The target is an HTH gntR-type domain-containing protein from bacteria: MHSIPSSVAQALQQRILSGEYPSGSRLPPQRELAESLGVSRASLREALTVLETLGLVDILPSRGVVVRGQKFGAEGASAERMHRPFATPALGTLSPRQLIELRLVLEPGWTALAAARMHAAGLRHLQWLQQQLAHALERNDLLSAAEADLHFHLLLAQLSGNPGLMAMAGQLEHAIGHSLRLPFARNGADDHPAHEHDAIVQAIAAGDVAASAEAMRAHLLSAARRSGIDLTAPPATPEPMQHEPASFRLASIS

The starting design is a 66-residue minibinder: MSEKIEEKIEEFEKSSIMFLEYFLKMFKTTIKSSENSEEFKKQLFQDFQKAMESDVKIFVKDLKSL

Predicted starting complex, target first:
């Protein structure tokens, strides 16, 4: 069974996906749009609500209806409540171990793509970030070191050339920045993150895609060791979901 | 041809804006740190300027080769 609003929503979705209404553009006034679709304005309004729920448009009281985009990536994630369990803000509740596991799945792969698609400007930008990390660590400037470290990883996602990976990196930005760089000073690890970043840059500069991915993987494993995370041990039993980010948070910063 | 030129311009614009954003965030963080010397701030800017100048020179050369 499909209602008139469901049929109208499908027709509008097809127009959006075909590019008739580009991402970021406004839909025609509702009167004109209803006329072109052969439906009542009431049916159109209901269909637009469906499309907003699906993350395809934003209904703005002062600006009309704006096409959000044809993907549910970073743009869709910035809207509040289109989440399914697989695309949810669960990132804010990941344990440090779960976060490093996610990064181990994603970052060696997007580093390989970046290496395969590397160009001179991208390499210079990575080198600049690695230099700033090294300079900040030499000066014991942990805030600047954390900033350089974060952007090095984000730039690799950007240089991968895959908008989906760029969007995922954007969602991870805060989490990546906080959970793994704090141990620079705590654990007294012998490995220096600047050397690990340099190894990644050198593999990329040599055009060695497989070595680039392996260098990133090795870096993430070293970061886990510096954080006291033993990836060879079985993961702890997951805690029940209770919206407990605050209770999950470590008192380690005090 | 026209498509290829437009792709290179768009790619350069996105890359340059992103790199500028990274520089600005580093510079703002450096200003907040009271332990940073004037030398570090100058080095940060000089390294950035050199990289951007190289980017522009290569971009122009690439466009001229089309």
């Amino acid at each position: 069974m499909h209602s008139i609003p469901s049929s109208v929503a499908q027709a509008l979705q097809q127009r959006i996906l075909s590019g008739e209404y580009p991402s970021g553009s406004r839909l025609p006034p509702q009167r004109e749009l209803a006329e072109s679709l052969g439906v009542s304005r009431a049916s159109l309004r209901e269909a637009l609500t469906v499309l907003e729920t699906l993350g395809l448009v934003d209904i703005l009281p002062s600006r009309g209806v704006v096409v959000r985009g044809q993907k549910f990536g970073a743009e869709g994630a910035s809207a509040e409540r289109m989440h399914r369990p697989f695309a949810t803000p669960a990132l804010g509740t990941l344990s440090p171990r779960q976060l490093i596991e996610l990064r181990l799945v994603l970052e060696p792969g997007w580093t390989a793509l970046a290496a395969a698609r590397m160009h001179a400007a991208g390499l210079r930008h990575l080198q600049w970030l690695q230099q700033q990390l090294a300079h900040a660590l030499e000066r014991n400037d942990l805030l600047s070191a954390a900033e350089a470290d974060l952007h090095f990883h984000l730039l690799l996602a950007q240089l991968s050339g895959n908008p989906g990976l760029m969007a995922m990196a954007g969602q991870l930005e805060h989490a990546i920045g906080h959970s793994l760089r704090l141990p620079f000073a705590r654990n007294g690890a012998d490995d220096h993150p600047a050397h690990e970043h340099d190894a990644i840059v050198q593999a990329i500069a040599a055009g060695d895609v497989a070595a680039s991915a392996e260098a990133m993987r090795a870096h993430l494993l070293s970061a886990a060791r510096r954080s006291g995370i033993d990836l060879t041990a079985p993961p702890a039993t997951p805690e029940p979901m209770q919206h407990e980010p605050a209770s999950f948070r470590l008192a380690s910063i005090s | 041809m026209s498509e290829k030129i437009e792709e290179k311009i768009e790619e350069f614009e996105k890359s340059s804006i992103m790199f500028l954003e990274y520089f600005l965030k580093m510079f703002k963080t450096t200003i907040k740190s009271s332990e940073n010397s004037e030398e570090f701030k100058k080095q940060l800017f000089q390294d950035f300027q050199k990289a951007m100048e190289s980017d522009v020179k290569i971009f122009v050369k690439d466009l001229k080769s089309l």

The site is a mostly helical surface running from target A120 to Q158, with aromatic W128 among histidines and charged residues such as R124, R139 and D141. The binder meets it with two helices joined by a loop. All structures and binding outcomes here are computed predictions, not laboratory measurements. Each mutant is made from, and compared with, the best design so far.

Does F19M enhance predicted binding? No, it greatly diminishes it. F19, in the binder's first helix, rests against target H125 and W128, whereas the mutant cannot be placed reliably. Flexible methionine probably substitutes poorly for a flat ring against these aromatic side chains.

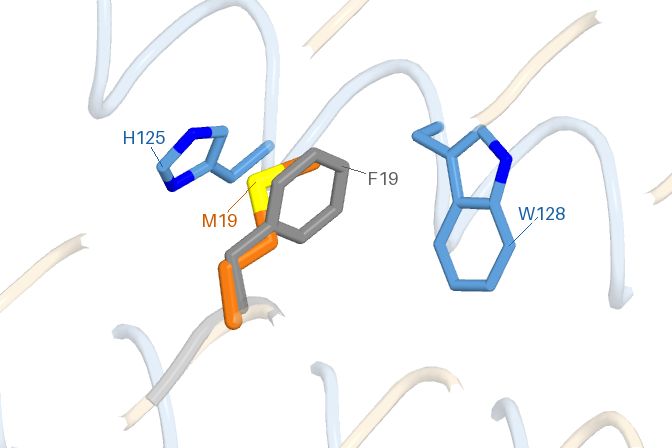
F19M is overlaid on the earlier pose near target H125 and W128, with the old side chain gray, the new one orange and target residues blue. Here and below, any dashes link polar atoms that lie close in one sampled model; the discussion ignores those that don't recur across predictions.

Are E35S and F48G together harmful or helpful? Very harmful, the prediction suggests. Binder loop residue E35 only grazes target R139, while F48, in the second helix, lies against target W128. The mutant has no dependable binding position. Glycine removes a ring and may loosen the helix, but neither mutation is tested alone.

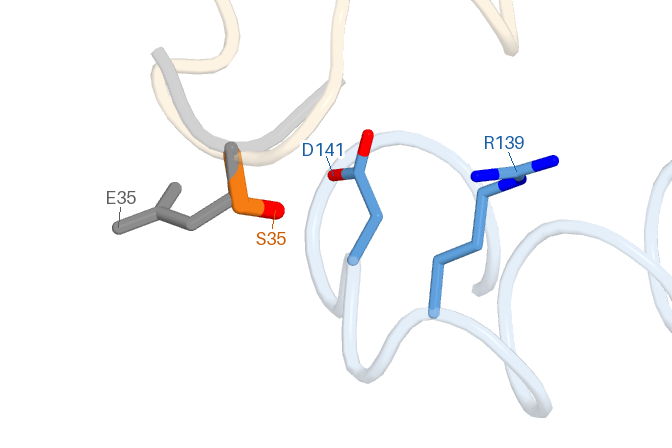
E35S is shown with target R139 and D141.

Is the mutant with E11R and F40W a poorer binder? Yes, it is predicted to be far poorer. Binder E11 has no lasting target contact, while F40 sits against target H135 and R139. No convincing complex emerges after the change. Tryptophan may be too bulky here, though the charge reversal could also contribute.

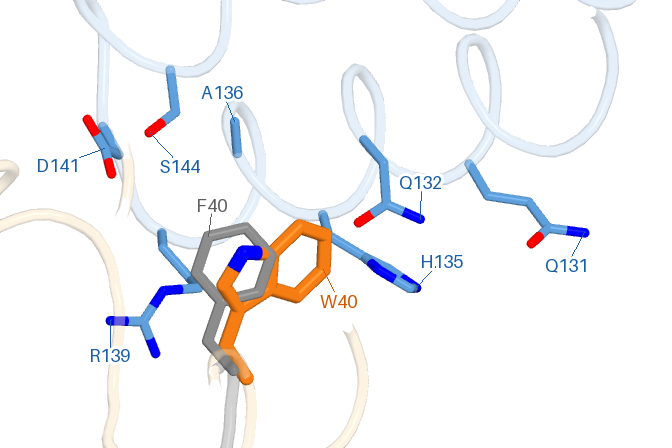
F40W is overlaid on the earlier pose near target H135, A136 and R139.

Would M26L strengthen the binder's grip? No, the modelled grip is much weaker. From the first helix, M26 reaches target W128, Q132, S144, E147 and A148, but with leucine the binder's placement becomes uncertain. Both residues are hydrophobic, so methionine's longer, unbranched shape probably matters.

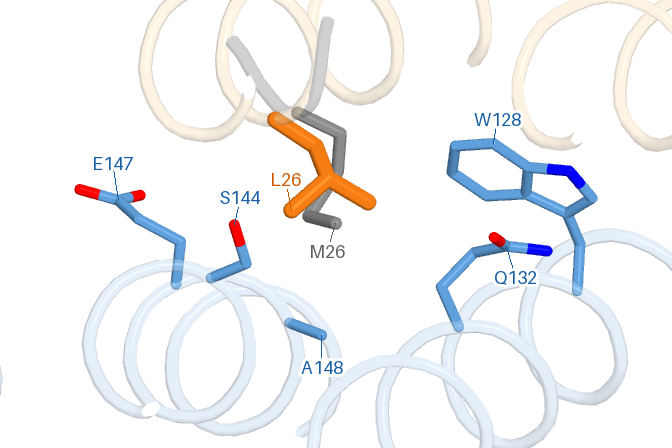
M26L is shown among target W128, Q132, S144, E147 and A148.

Does I58D disrupt association with the target? No, it strongly promotes predicted association. In the second helix, I58 merely brushes target A120 and R124, whereas D58 forms a salt bridge with R124. Opposite charges plausibly explain the gain. Elsewhere, binder S33 gains contact with target L143, and binder N36 loses its hydrogen bond to target D141. I58D is carried forward.

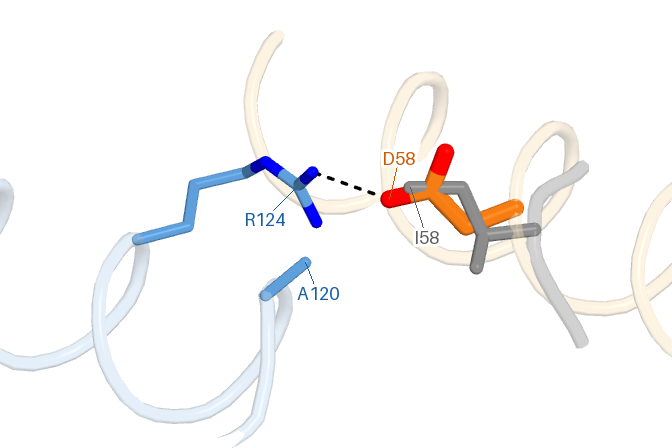
I58D is shown beside target A120 and R124.

If the binder carried T30N and S54R, would binding get stronger? No, it is predicted to weaken sharply. In the first helix, T30 hydrogen-bonds to target S144, while N30 only skims that residue, R139 and D141. Binder position 54 contacts target R124 either way, and binder Y22 gains a hydrogen bond to target Q158. Placing arginine beside arginine may cause repulsion, but the two mutations' effects cannot be separated.

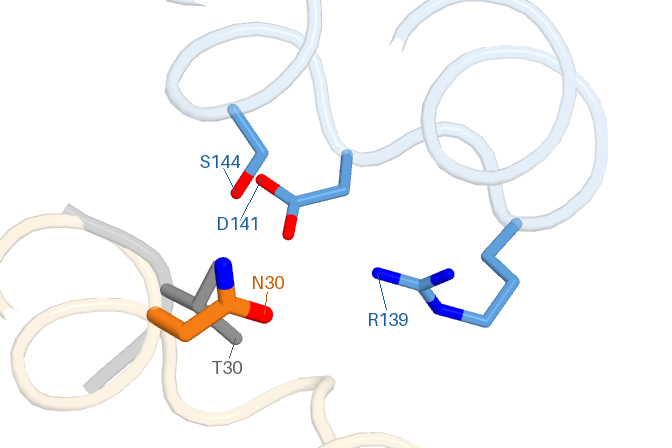
T30N is shown with target R139, D141 and S144.

Is binding enhanced by F23W? No, computed binding is greatly diminished. Either ring at this first-helix position touches target W128, but in the mutant, binder F48 no longer does. The larger ring may crowd out its neighbor, despite new hydrogen bonds from binder Y22 and N36 to target Q158 and R139, respectively.

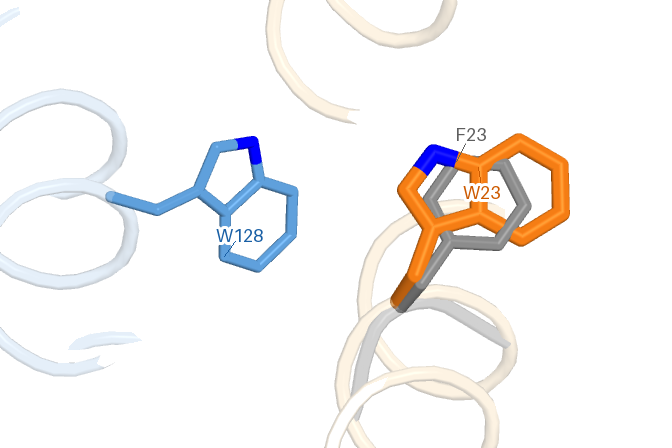
F23W is shown beside target W128.

Is M26V harmful or helpful? Harmful, according to the prediction. Valine keeps contact with target W128, E147 and A148 but trades S144 for Q132. Binder S33 lets go of target D141 and L143, while binder N36 gains hydrogen bonds to target R139 and D141. As with leucine, a shorter, branched side chain seems to fit less well.

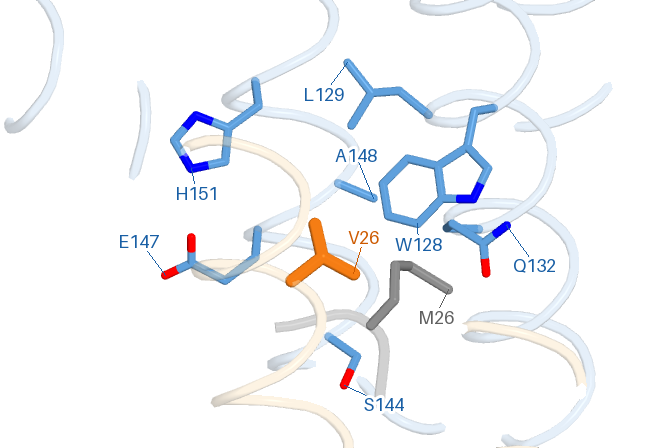
M26V is shown among target W128, Q132, S144, E147 and A148.

Is the D55E mutant a poorer binder than the best design so far? Yes, it is expected to be poorer. In the second helix, D55 forms a salt bridge with target R124 and a hydrogen bond to target H125. E55 keeps the hydrogen bond and touches target A121 but loses the bridge. Binder Y22 and D47 gain hydrogen bonds to target Q158 and Q132, respectively. The longer side chain may leave its negative charge poorly paired.

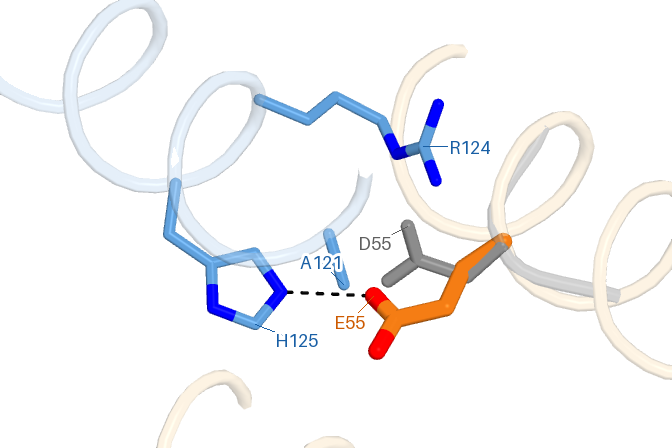
D55E is shown near target A121, R124 and H125, with the old binder overlaid on the new pose.

Would Y22H with E35K strengthen the grip? Yes, modelled binding strengthens. In the first helix, Y22 lies against target H151 and L155, whereas H22 touches and hydrogen-bonds to target H125 and H151. In the loop, E35 has no stable contact, but K35 meets target D141 and hydrogen-bonds through its backbone to target R139. Binder D47 gains a hydrogen bond to target Q132, while binder D55 exchanges target H125 for A121. A compact polar ring and a positive charge near D141 could each help, and both mutations are kept.

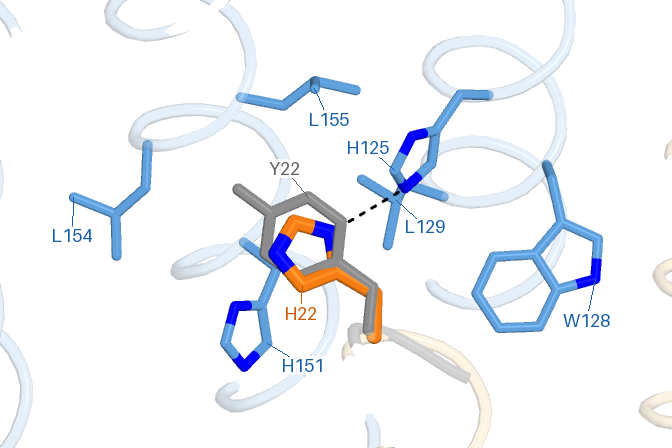
Y22H is shown among target H125, W128, H151 and L155.

Does F40D disrupt association? Yes, predicted association is severely disrupted. Phenylalanine in the second helix covers target H135 and R139, and with aspartate no reliable arrangement is found. Despite the nearby arginine, this patch seems to need a nonpolar face more than a negative charge.

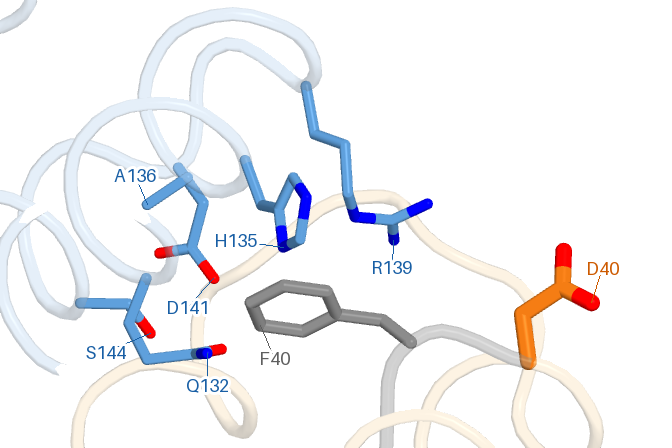
F40D is overlaid on the earlier pose near target H135, R139 and D141.

If the binder carried A51Y, would it bind more strongly? No, computed binding weakens instead. In the second helix, A51 scarcely reaches target R124. Tyrosine contacts target R124, W128 and Q131, hydrogen-bonding to the last, and binder L44 gains contact with target Q132. These added contacts do not explain the decline.

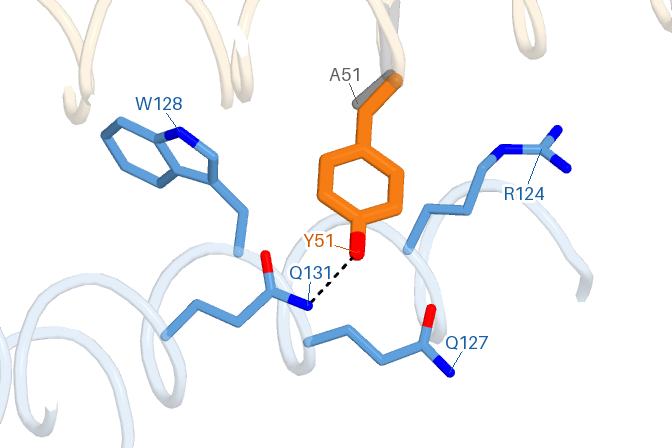
A51Y is shown with target R124, Q127, W128 and Q131.

Does N36V enhance binding? No, predicted binding falls steeply. Both loop residues graze target R139, and valine also brushes target D141. Binder H22 leaves target H125 for a hydrogen bond to Q158, and binder M26 loses target S144, although binder L44 and D55 gain contacts. Asparagine may allow a turn that valine resists, with effects across the interface.

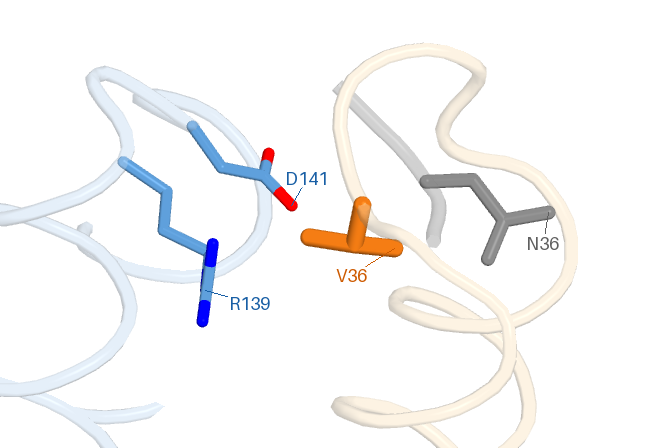
N36V is shown beside target R139 and D141.

Is T30I harmful or helpful? Helpful, by prediction. Isoleucine gives up threonine's hydrogen bond to target S144 and only lightly touches that residue and D141. However, binder F40 now also reaches target A136 and S144, and binder L44 reaches target Q132. A nonpolar residue here may help its neighbors settle against the target. T30I is carried forward.

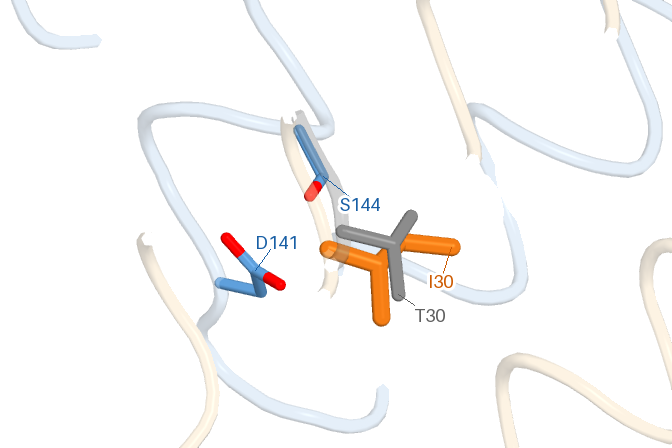
T30I is shown beside target D141 and S144.

Is the D55M mutant a poorer binder? No, it is predicted to be about equivalent, and D55 stays. Methionine loses the salt bridge but lies against target A121 and R124, while binder E11 and D58 gain contact with target H119 and A120, respectively. Packing may make up for the bridge, and unlike glutamate, methionine brings no charge needing a partner.

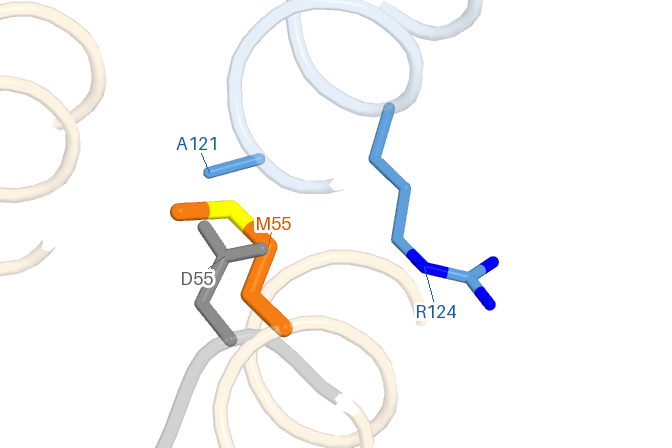
D55M is shown with target A121 and R124.

Would F40D strengthen the grip now that the binder carries I30? No, the modelled grip again weakens drastically. Binder F40 now spans target H135, A136, R139 and S144, and the mutant has no trustworthy placement. Small, charged aspartate probably cannot replace that broad contact.

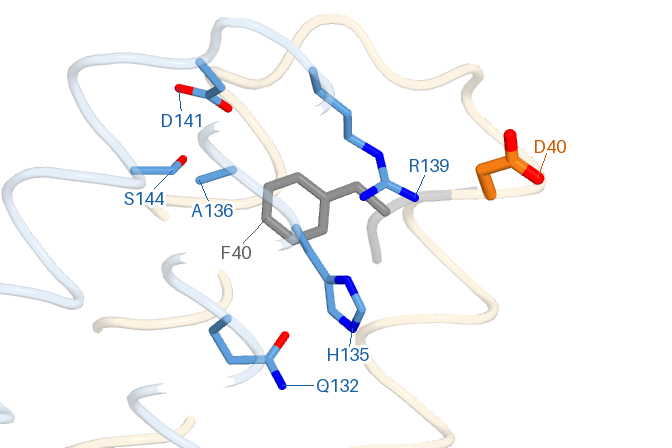
F40D is overlaid on the earlier pose near target H135, A136, R139 and S144.

The best design overall carries Y22H, T30I, E35K and I58D. Its interface is modelled with confidence, and it is predicted to bind far better than the starting design.

Its sequence is: MSEKIEEKIEEFEKSSIMFLEHFLKMFKTIIKSSKNSEEFKKQLFQDFQKAMESDVKDFVKDLKSL

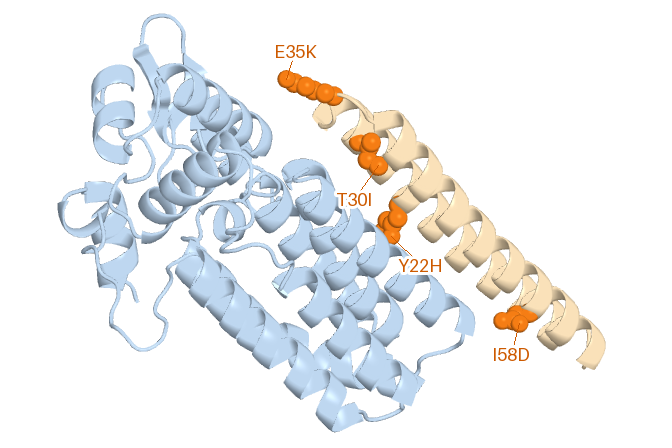
The final complex shows the target in pale blue and the binder in pale orange, with mutated side chains as orange spheres.

For this target, the predictions favor a closely fitted hydrophobic center with polar contacts around it. Binder F19, F23, M26, L44 and F48 gather around target W128, while binder F40 covers target H135 and R139. Phenylalanine is preferred to methionine at binder position 19, tryptophan at 23 and aspartate at 40, and methionine is preferred to branched residues at 26.

Around that center, they favor aspartate at binder position 58 facing target R124, aspartate or methionine at 55, nonpolar isoleucine at 30, small alanine at 51 and asparagine at loop position 36. Binder H22 and K35 are supported as a pair, facing the target's histidines and D141, respectively. The predictions argue against removing or enlarging the central rings, placing glutamate at 55 or valine at 36, and assuming that extra contacts alone make a better design.